Designing a minibinder against a DMP19 domain protein

Our target is the DNA mimic protein DMP19 C-terminal domain-containing protein from Gammaproteobacteria.

Target sequence: MSEIVESAFEEALEKLGLNGMDALSEQDKVVASIFALEAEVNNGGFDQFYYNSAGDLAYYVPQALRIIGAPKTAEITEKANSIFGENGPSRDHVLRSKQLQCLGDQYDEFLGELDDQFYEYPHDLYALLEQYLVKQS

Starting minibinder sequence: MSLEARRKRFRAFLAQIRKKLKRKYGRSRRAAREDRYASDSPRQLLSQLGRKILFSKARPPQTAEELIRVARRHTSDPEELAVLIDIIRSVE

Predicted starting complex, target first:
Amino acid sequence: MSEIVESAFEEALEKLGLNGMDALSEQDKVVASIFALEAEVNNGGFDQFYYNSAGDLAYYVPQALRIIGAPKTAEITEKANSIFGENGPSRDHVLRSKQLQCLGDQYDEFLGELDDQFYEYPHDLYALLEQYLVKQS
Amino acid sequence: MSLEARRKRFRAFLAQIRKKLKRKYGRSRRAAREDRYASDSPRQLLSQLGRKILFSKARPPQTAEELIRVARRHTSDPEELAVLIDIIRSVE
């Protein structure tokens, strides 16, 4: 992993753990939300992303992706987030778990299709994230 | 071929492997929940390797054999390596 991206990610995670989500700068939220998206969706799809605590950052992911210049991926994540309605996925893990329980399995095929679209990686997220961080420094 | 084209081909190769892993683990909320806390899950190991390759300025591997050679340099843990080799070969 590039030193700039790895360092930024470790810093964002440390701040999140010590001070909570509201203490994160824009750069911290961009890095943390994109890593959370990438790690969770690649591991178990959007369903896993929303079920895990990393999904607390799911609300920010479309904005983060647009900030680094990945609008096609942002659109995918907006569609996935839309299963939660107008307000999107809750930042609160407990409430979001209840939202998912209420939705049941009705969106499984829909989310599976979005997983497949995400796996095509229409943007080079790794390059875009590095470029964003270089511009911030 | 440009580095950008090689990186795109490599991302497609990773996507192929991920689709096979997705079918193997299924989409069950219970099964997915258990995998969420496994830091050494097959998908997580593949993601770590792919991320390292794509943040490198070197030309990315284009075949399963090339990716396995990178995996051997990536980790000294024989259990992690065996998992990586198995999942990479799943698309051969």
């Amino acid at each position: 992993m590039s030193e700039i991206v790895e360092s930024a990610f470790e810093e964002a995670l440390e701040k999140l753990g010590l001070n909570g989500m509201d203490a994160l700068s824009e750069q911290d939220k961009v890095v943390a939300s994109i890593f959370a998206l990438e790690a969770e969706v690649n591991n178990g799809g959007f369903d896993q992303f929303y079920y895990n605590s990393a999904g607390d950052l799911a609300y920010y992911v479309p904005q983060a992706l647009r900030i680094i210049g990945a609008p096609k991926t942002a659109e995918i994540t907006e569609k996935a987030n839309s299963i939660f309605g107008e307000n999107g996925p809750s930042r609160d893990h407990v409430l979001r778990s209840k939202q998912l329980q209420c939705l049941g399995d009705q969106y499984d095929e829909f989310l599976g299709e979005l997983d497949d679209q995400f796996y095509e990686y229409p943007h080079d997220l790794y390059a875009l994230l590095e470029q964003y961080l270089v511009k911030q420094s | 071929m440009s580095l950008e084209a090689r990186r795109k081909r490599f991302r497609a190769f990773l996507a192929q492997i991920r689709k096979k892993l997705k079918r193997k683990y299924g989409r069950s909320r219970r099964a997915a929940r258990e995998d969420r806390y496994a830091s050494d899950s097959p998908r997580q190991l593949l993601s770590q390797l792919g991320r390292k390759i794509l943040f490198s300025k070197a030309r990315p591997p284009q075949t399963a054999e090339e990716l396995i050679r990178v995996a051997r340099r990536h980790t000294s843990d024989p259990e992690e390596l065996a998992v990586l080799i198995d999942i990479i070969r799943s698309v051969e």

Every structure here is computed, and every binding outcome is inferred from those models rather than measured.

Trial 1. We begin by changing the binder's arginine 36 to glycine, and predicted affinity is higher than for the starting design. This loop arginine formed a salt bridge with target Asp47 and lay against target Gln48, whereas glycine makes no lasting contact. Elsewhere, binder Arg29 gains contacts with target Asp47 and Asp108, and binder Arg11 hydrogen bonds to the backbone of target Tyr121, though binder Lys22 loses its bridge to target Asp115. Perhaps a more flexible loop lets its other residues settle better. This becomes the running best.

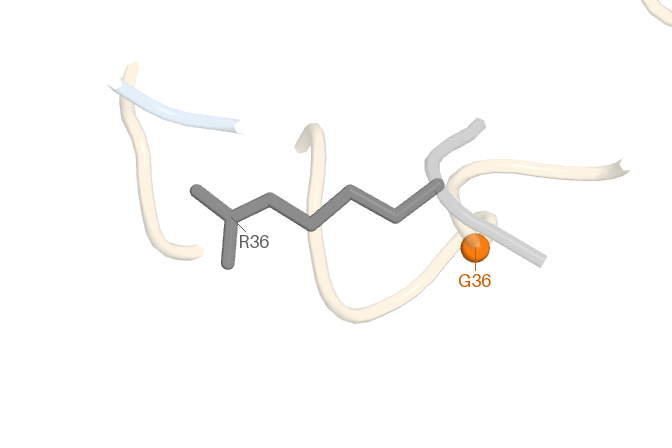
Arginine 36 to glycine, with the old binder laid onto the new pose, the old side chain gray and the new residue orange; target residues, blue in close-ups, are too distant to appear here. The close-ups each come from a single predicted structure, whose polar contacts are dashed; the text goes by what most predictions agree on, which may be fewer bonds.

Trial 2. Changing arginine 18 to phenylalanine, in the binder's first helix, lowers predicted affinity. The arginine hydrogen bonded to target Asn42 and rested against both it and target Tyr119. A phenyl ring cannot supply that bond, but the variant has no reliably modelled position on the target, so we cannot say which contacts survive. We keep Arg18.

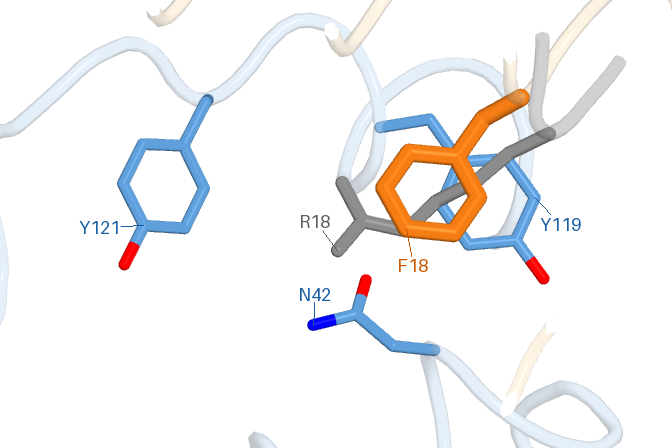
Arginine 18 to phenylalanine, with target Asn42, Tyr119 and Tyr121.

Trial 3. Next comes alanine 15 to isoleucine, in the same helix, and predicted affinity is about the same. Alanine touched target Tyr119; the bulkier isoleucine meets target Glu120, and the binder shifts. New contacts appear, including a salt bridge from binder Arg29 to target Asp115, while the bridges from binder Arg11 to target Asp124 and from binder Lys19 to target Glu120 disappear. Gains and losses may simply cancel. The running best stands.

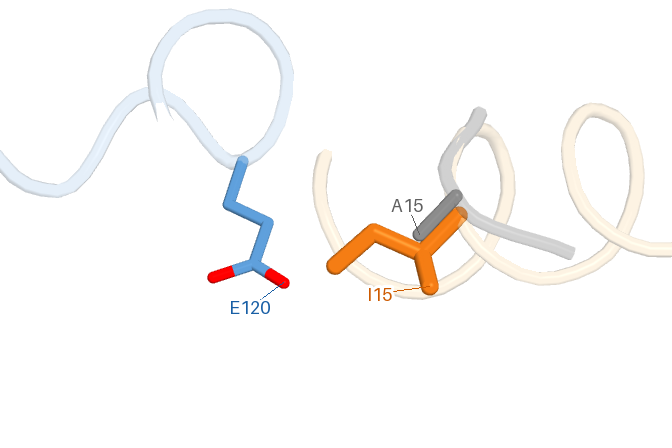
Alanine 15 to isoleucine beside target Glu120, with the old binder laid onto the new pose.

Trial 4. Two substitutions in the binder's second helix, glycine 50 to methionine and leucine 54 to methionine, together raise predicted affinity. Position 50 had no stable contact and now reaches target Tyr121 and Tyr126, while position 54 stays against target Tyr126. Binder Arg29 also trades a salt bridge with target Asp47 for one with target Asp115. Methionine is flexible and fits well against aromatic rings, so the added packing is a plausible explanation, although we cannot divide the credit. Both methionines go forward.

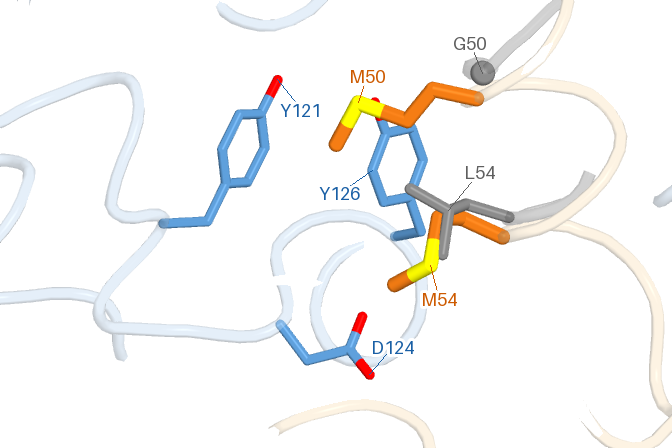
Glycine 50 to methionine and leucine 54 to methionine, with target Tyr121, Asp124 and Tyr126.

Trial 5. On this new background, arginine 18 to phenylalanine leaves predicted affinity essentially unchanged. Here the arginine only leans on target Asn42 and Tyr119, without its earlier hydrogen bond, and the ring does likewise. Binder Ser47 gains a hydrogen bond to target Asn42, while binder Tyr37 loses one to the backbone of target Gln48. The ring seems an adequate stand-in in this setting, but Arg18 stays.

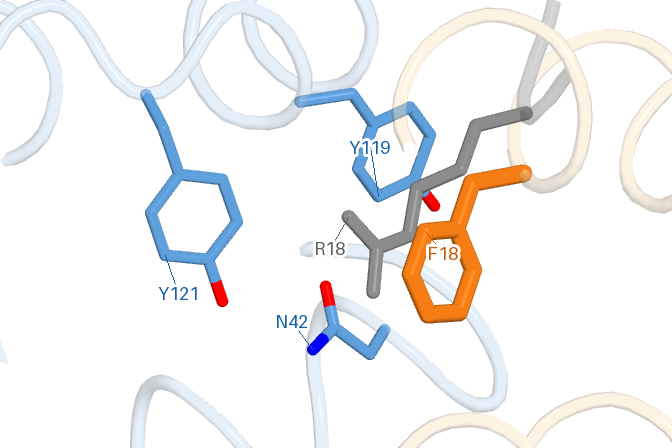
Arginine 18 to phenylalanine, alongside target Asn42, Tyr119 and Tyr121.

Trial 6. With tyrosine 37 to valine and methionine 54 to glutamine, predicted affinity is far lower. In the binder's loop, Tyr37 lay across target Gly44, Asp47, Gln48 and Tyr51, hydrogen bonding to the aspartate and the glutamine's backbone. Binder Met54 sat against target Tyr126. One substitution puts a short, branched side chain in the loop, and the other makes a hydrophobic contact polar. The variant cannot be placed with confidence, and either or both could be responsible. Neither is kept.

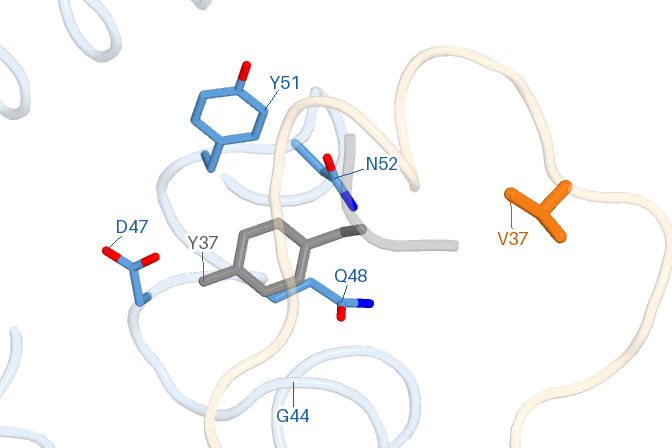
Tyrosine 37 to valine, with the variant laid onto the earlier pose near target Gly44, Asp47, Gln48, Tyr51 and Asn52.

Trial 7. Taking glutamine 44 to arginine, in the second helix, makes no real difference to predicted affinity. The glutamine only grazed target Ala39 and Asn43. Arginine settles against that asparagine and makes a backbone hydrogen bond to it, so notice that an added contact need not bring a predicted gain. We stay with Gln44.

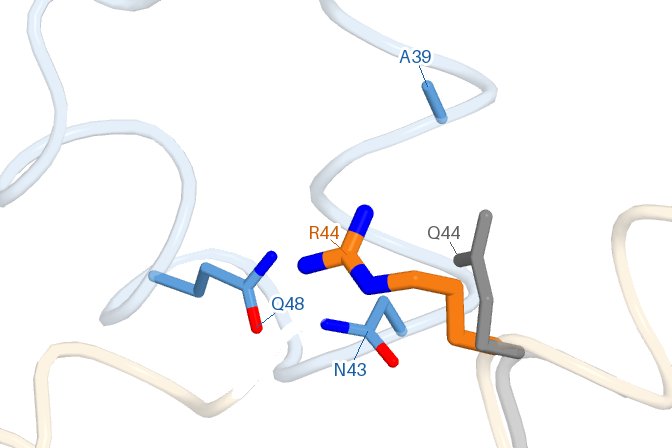
Glutamine 44 to arginine, with target Ala39, Asn43 and Gln48.

Trial 8. Now we pair arginine 7 to tyrosine with serine 41 to alanine, and predicted affinity is much lower. Binder Arg7, in the first helix, formed a salt bridge with target Asp124, and binder Ser41, in the loop, hydrogen bonded to target Asn43. Tyrosine lacks the charge and alanine lacks the hydroxyl. Either loss might matter, but the substitutions come together and yield no trustworthy pose. Both are dropped.

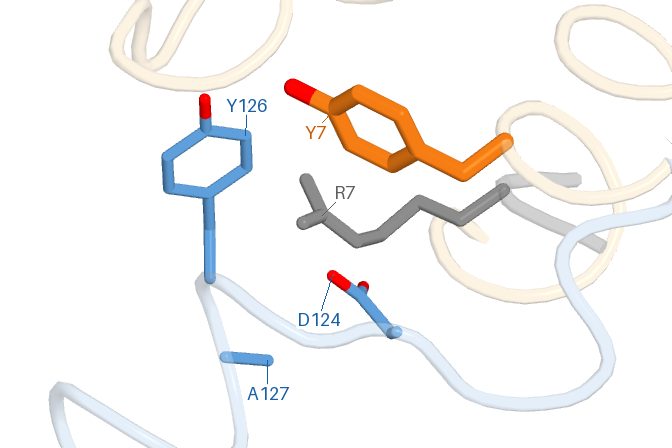
Arginine 7 to tyrosine, with target Asp124, Tyr126 and Ala127.

Trial 9. Changing arginine 11 to lysine, in the first helix, gives far lower predicted affinity. The arginine pressed against target Tyr121 and Asp124, hydrogen bonding to the backbone of the former and forming a salt bridge with the latter. With lysine, the binder's placement is uncertain. Positive charge alone appears insufficient, and arginine's broad, flat, hydrogen-bonding end may be what suits this site. The running best is unchanged.

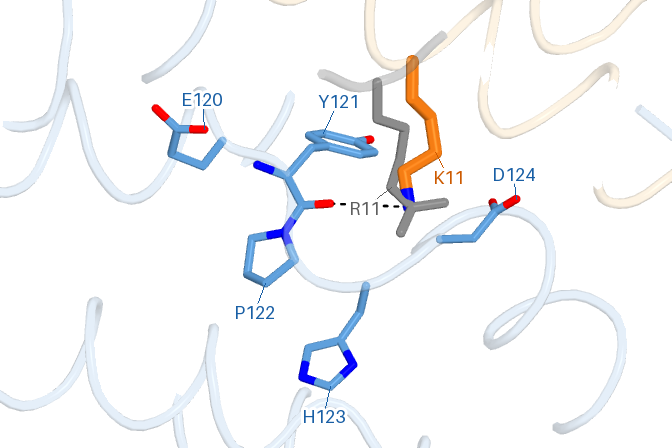
Arginine 11 to lysine, with target residues Glu120 through Asp124.

Trial 10. Changing arginine 11 to tyrosine gives far higher predicted affinity. Tyrosine preserves the packing against target Tyr121 and Asp124, and replaces the salt bridge to that aspartate with a hydrogen bond. Elsewhere, binder Ala15, Gln44 and Phe55 gain contacts with target Tyr119, Asn43 and Ser2 respectively, while binder Met50 leaves target Tyr126. Comparing lysine, arginine and tyrosine, we can infer that a flat hydrogen-bond donor matters more here than charge. Tyr11 joins the running best.

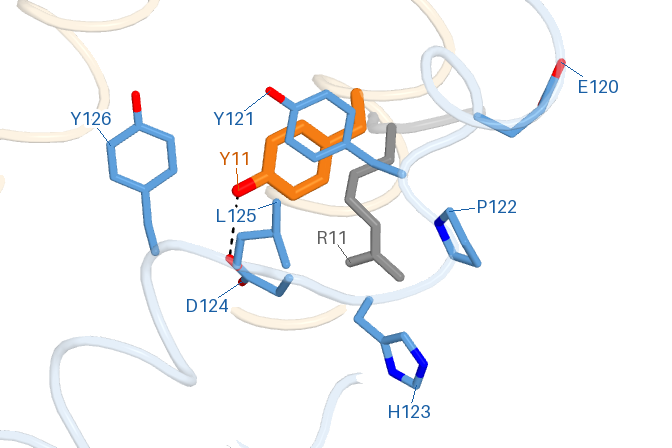
Arginine 11 to tyrosine, with target residues Glu120 through Tyr126.

Trial 11. With binder Tyr11 in place, arginine 18 to phenylalanine lowers predicted affinity. Both side chains rest against target Asn42 and Tyr119, so the local contacts do not explain the drop. Farther away, binder Arg33 loses its salt bridge to target Asp47 and binder Gln44 its hydrogen bond to target Asn43, although binder Lys22 regains target Asp115. The cost may be indirect, and we retain the arginine.

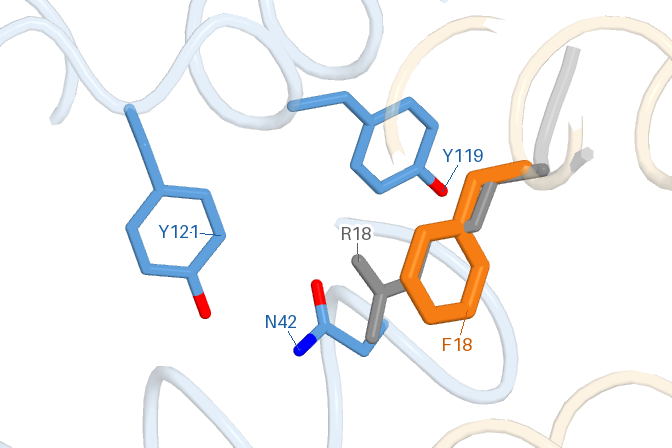
Arginine 18 to phenylalanine, near target Asn42, Tyr119 and Tyr121.

Trial 12. In the loop after the second helix we change lysine 57 to glycine, and predicted affinity comes out higher. Either residue only brushes target Met1 and Ser2, and binder Phe55 stops packing against that serine. These contacts offer no clear reason for the gain, though glycine may ease the turn out of the helix. We carry Gly57 forward.

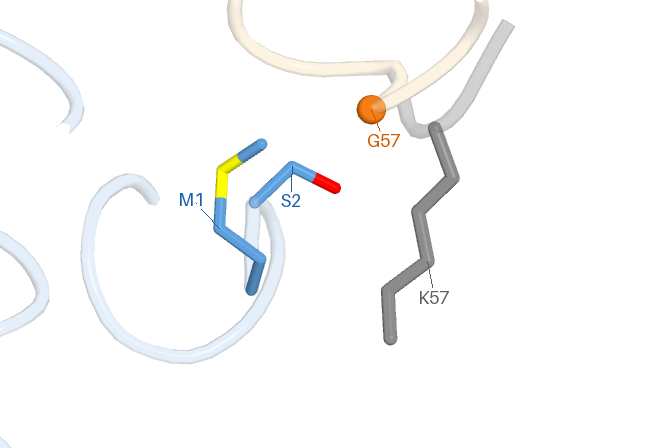
Lysine 57 to glycine, with target Met1 and Ser2.

Trial 13. Combining arginine 18 to phenylalanine with alanine 32 to serine makes predicted affinity far lower. Position 18 still meets target Asn42 and Tyr119, and loop position 32 has no persistent target contact before or after. Binder Tyr37 loses its packing with target Gly44 and Asp47, and binder Gln44 its hydrogen bond to target Asn43. Those losses may outweigh gains such as binder Tyr11 reaching target Tyr126, but we cannot blame either substitution alone. Both are set aside.

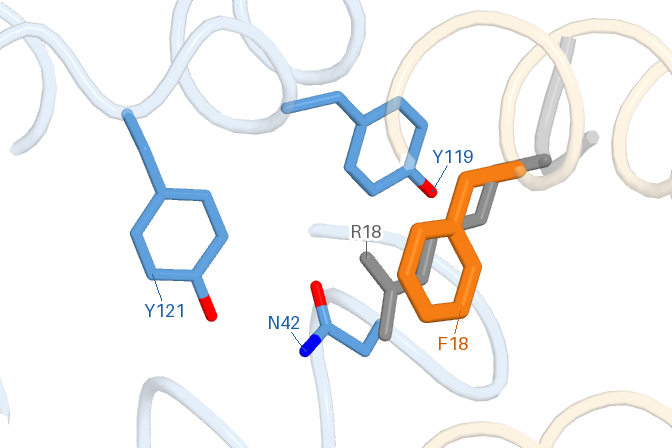
Arginine 18 to phenylalanine, shown with target Asn42, Tyr119 and Tyr121.

Trial 14. When we change glutamate 79 to arginine, in the binder's fourth helix, predicted affinity stays roughly level. Neither side chain engages the target. A backbone hydrogen bond appears between binder Gly57 and target Ser2, and another disappears between binder Arg33 and target Tyr51. Even against an acidic target, extra positive charge at this position seems to do little. Glu79 remains.

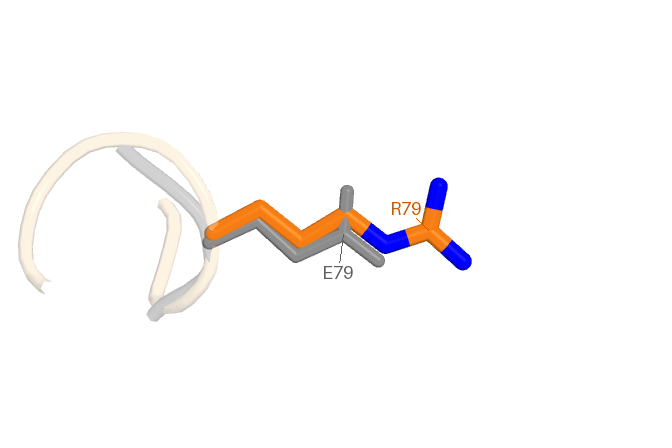
Glutamate 79 to arginine, with no target residue near enough to draw.

Trial 15. Changing tyrosine 37 to alanine raises predicted affinity. Alanine gives up all of the tyrosine's contacts with target Gly44, Asp47, Gln48 and Tyr51, but other loop residues step in. Binder Arg27 forms salt bridges with target Asp47 and Asp108, replacing those from binder Arg33 and Arg29, and binder Ser28 hydrogen bonds to target Gln48. Removing the ring may allow a better loop arrangement. It also suggests that trial 6 suffered from valine itself or from Gln54, more than from losing tyrosine. Ala37 enters the running best.

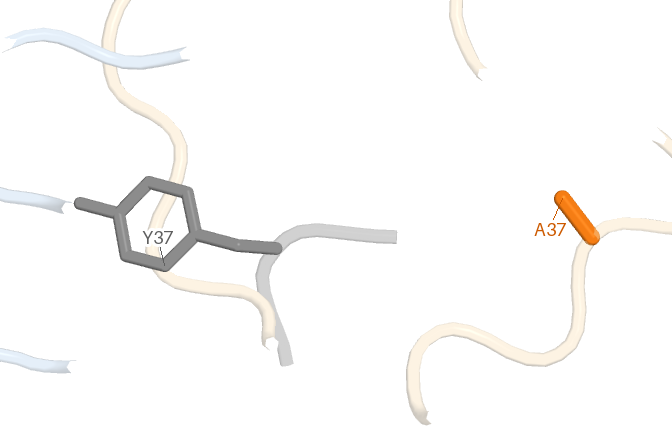
Tyrosine 37 to alanine, with the old binder laid onto the new pose and no target residue near enough to draw.

Trial 16. With binder Ala37 in place, arginine 18 to phenylalanine sends predicted affinity far lower. Packing against target Asn42 and Tyr119 persists, but the loop's contacts change: binder Arg27 loses its bridge to target Asp108 and binder Ser28 its bond to target Gln48, while binder Arg33 replaces Arg29 against target Tyr51. This substitution ranges from neutral to very costly, so its effect probably depends on how the rest of the interface adjusts. We keep Arg18.

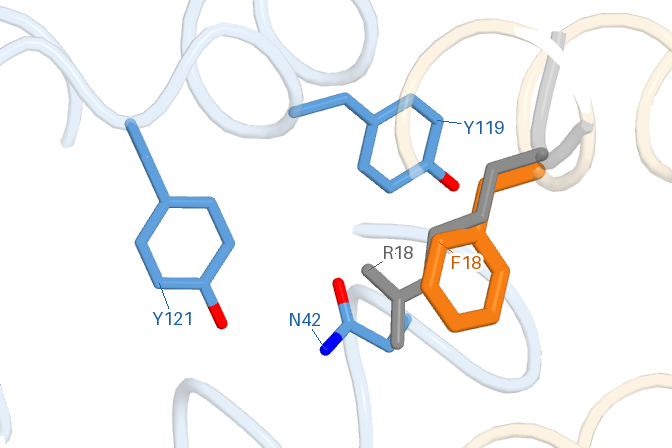
Arginine 18 to phenylalanine, beside target Asn42, Tyr119 and Tyr121.

Trial 17. Changing alanine 38 to serine leaves predicted affinity about where it was. This loop position makes no sustained target contact with either side chain, so the added hydroxyl apparently finds no partner across the interface. The substitution is not kept.

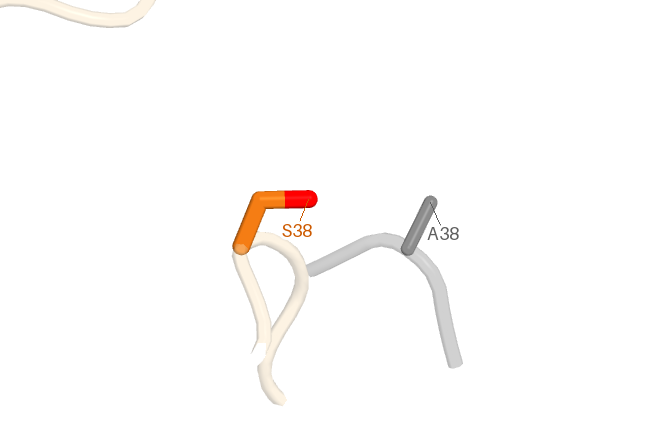
Alanine 38 to serine, with the old binder laid onto the new pose and no target residue near enough to draw.

The overall best is the design from trial 15, carrying Tyr11, Gly36, Ala37, Met50, Met54 and Gly57. Its predicted affinity is far higher than that of the starting design, and its interface is modelled with confidence.

Final sequence: MSLEARRKRFYAFLAQIRKKLKRKYGRSRRAAREDGAASDSPRQLLSQLMRKIMFSGARPPQTAEELIRVARRHTSDPEELAVLIDIIRSVE

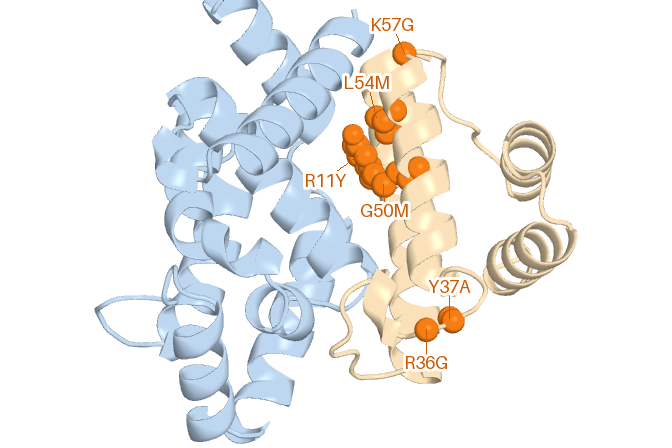
The whole final complex, with the target pale blue, the binder pale orange and the side chains that differ from the start as orange spheres.

So what does this target want from a binder? Along the first helix, the predictions favor a flat hydrogen-bond donor at position 11, tyrosine above the others tried, against target Tyr121 and Asp124. They favor keeping Arg18 against target Asn42 and Tyr119, and alanine suffices at position 15. Binder Arg7, Lys19 and Lys22 supply positive partners for target Asp124, Glu120 and Asp116 respectively, though none is tested alone.

Along the second helix, the favored design offers hydrophobic side chains to the target's aromatic rings: Met50 meets target Tyr121, Met54 meets target Tyr126, and Phe55 lies against a patch that includes target Val5, Phe9 and Phe35. Beside them, binder Arg43, Gln44 and Ser47 gather around target Asn43, and binder Arg51 pairs with target Glu38. In the loops, the predictions favor small residues at positions 36, 37 and 57, with binder Arg27, Ser28 and Arg29 engaging the region around target Asp47, Gln48 and Asp108.

The predictions argue against lysine at position 11, phenylalanine at position 18, and the pairings of Val37 with Gln54 and Tyr7 with Ala41. They also caution us against judging a side chain by its own contacts alone, because in the binder's long loop a smaller residue can raise predicted affinity while its neighbors take over the contact with the target.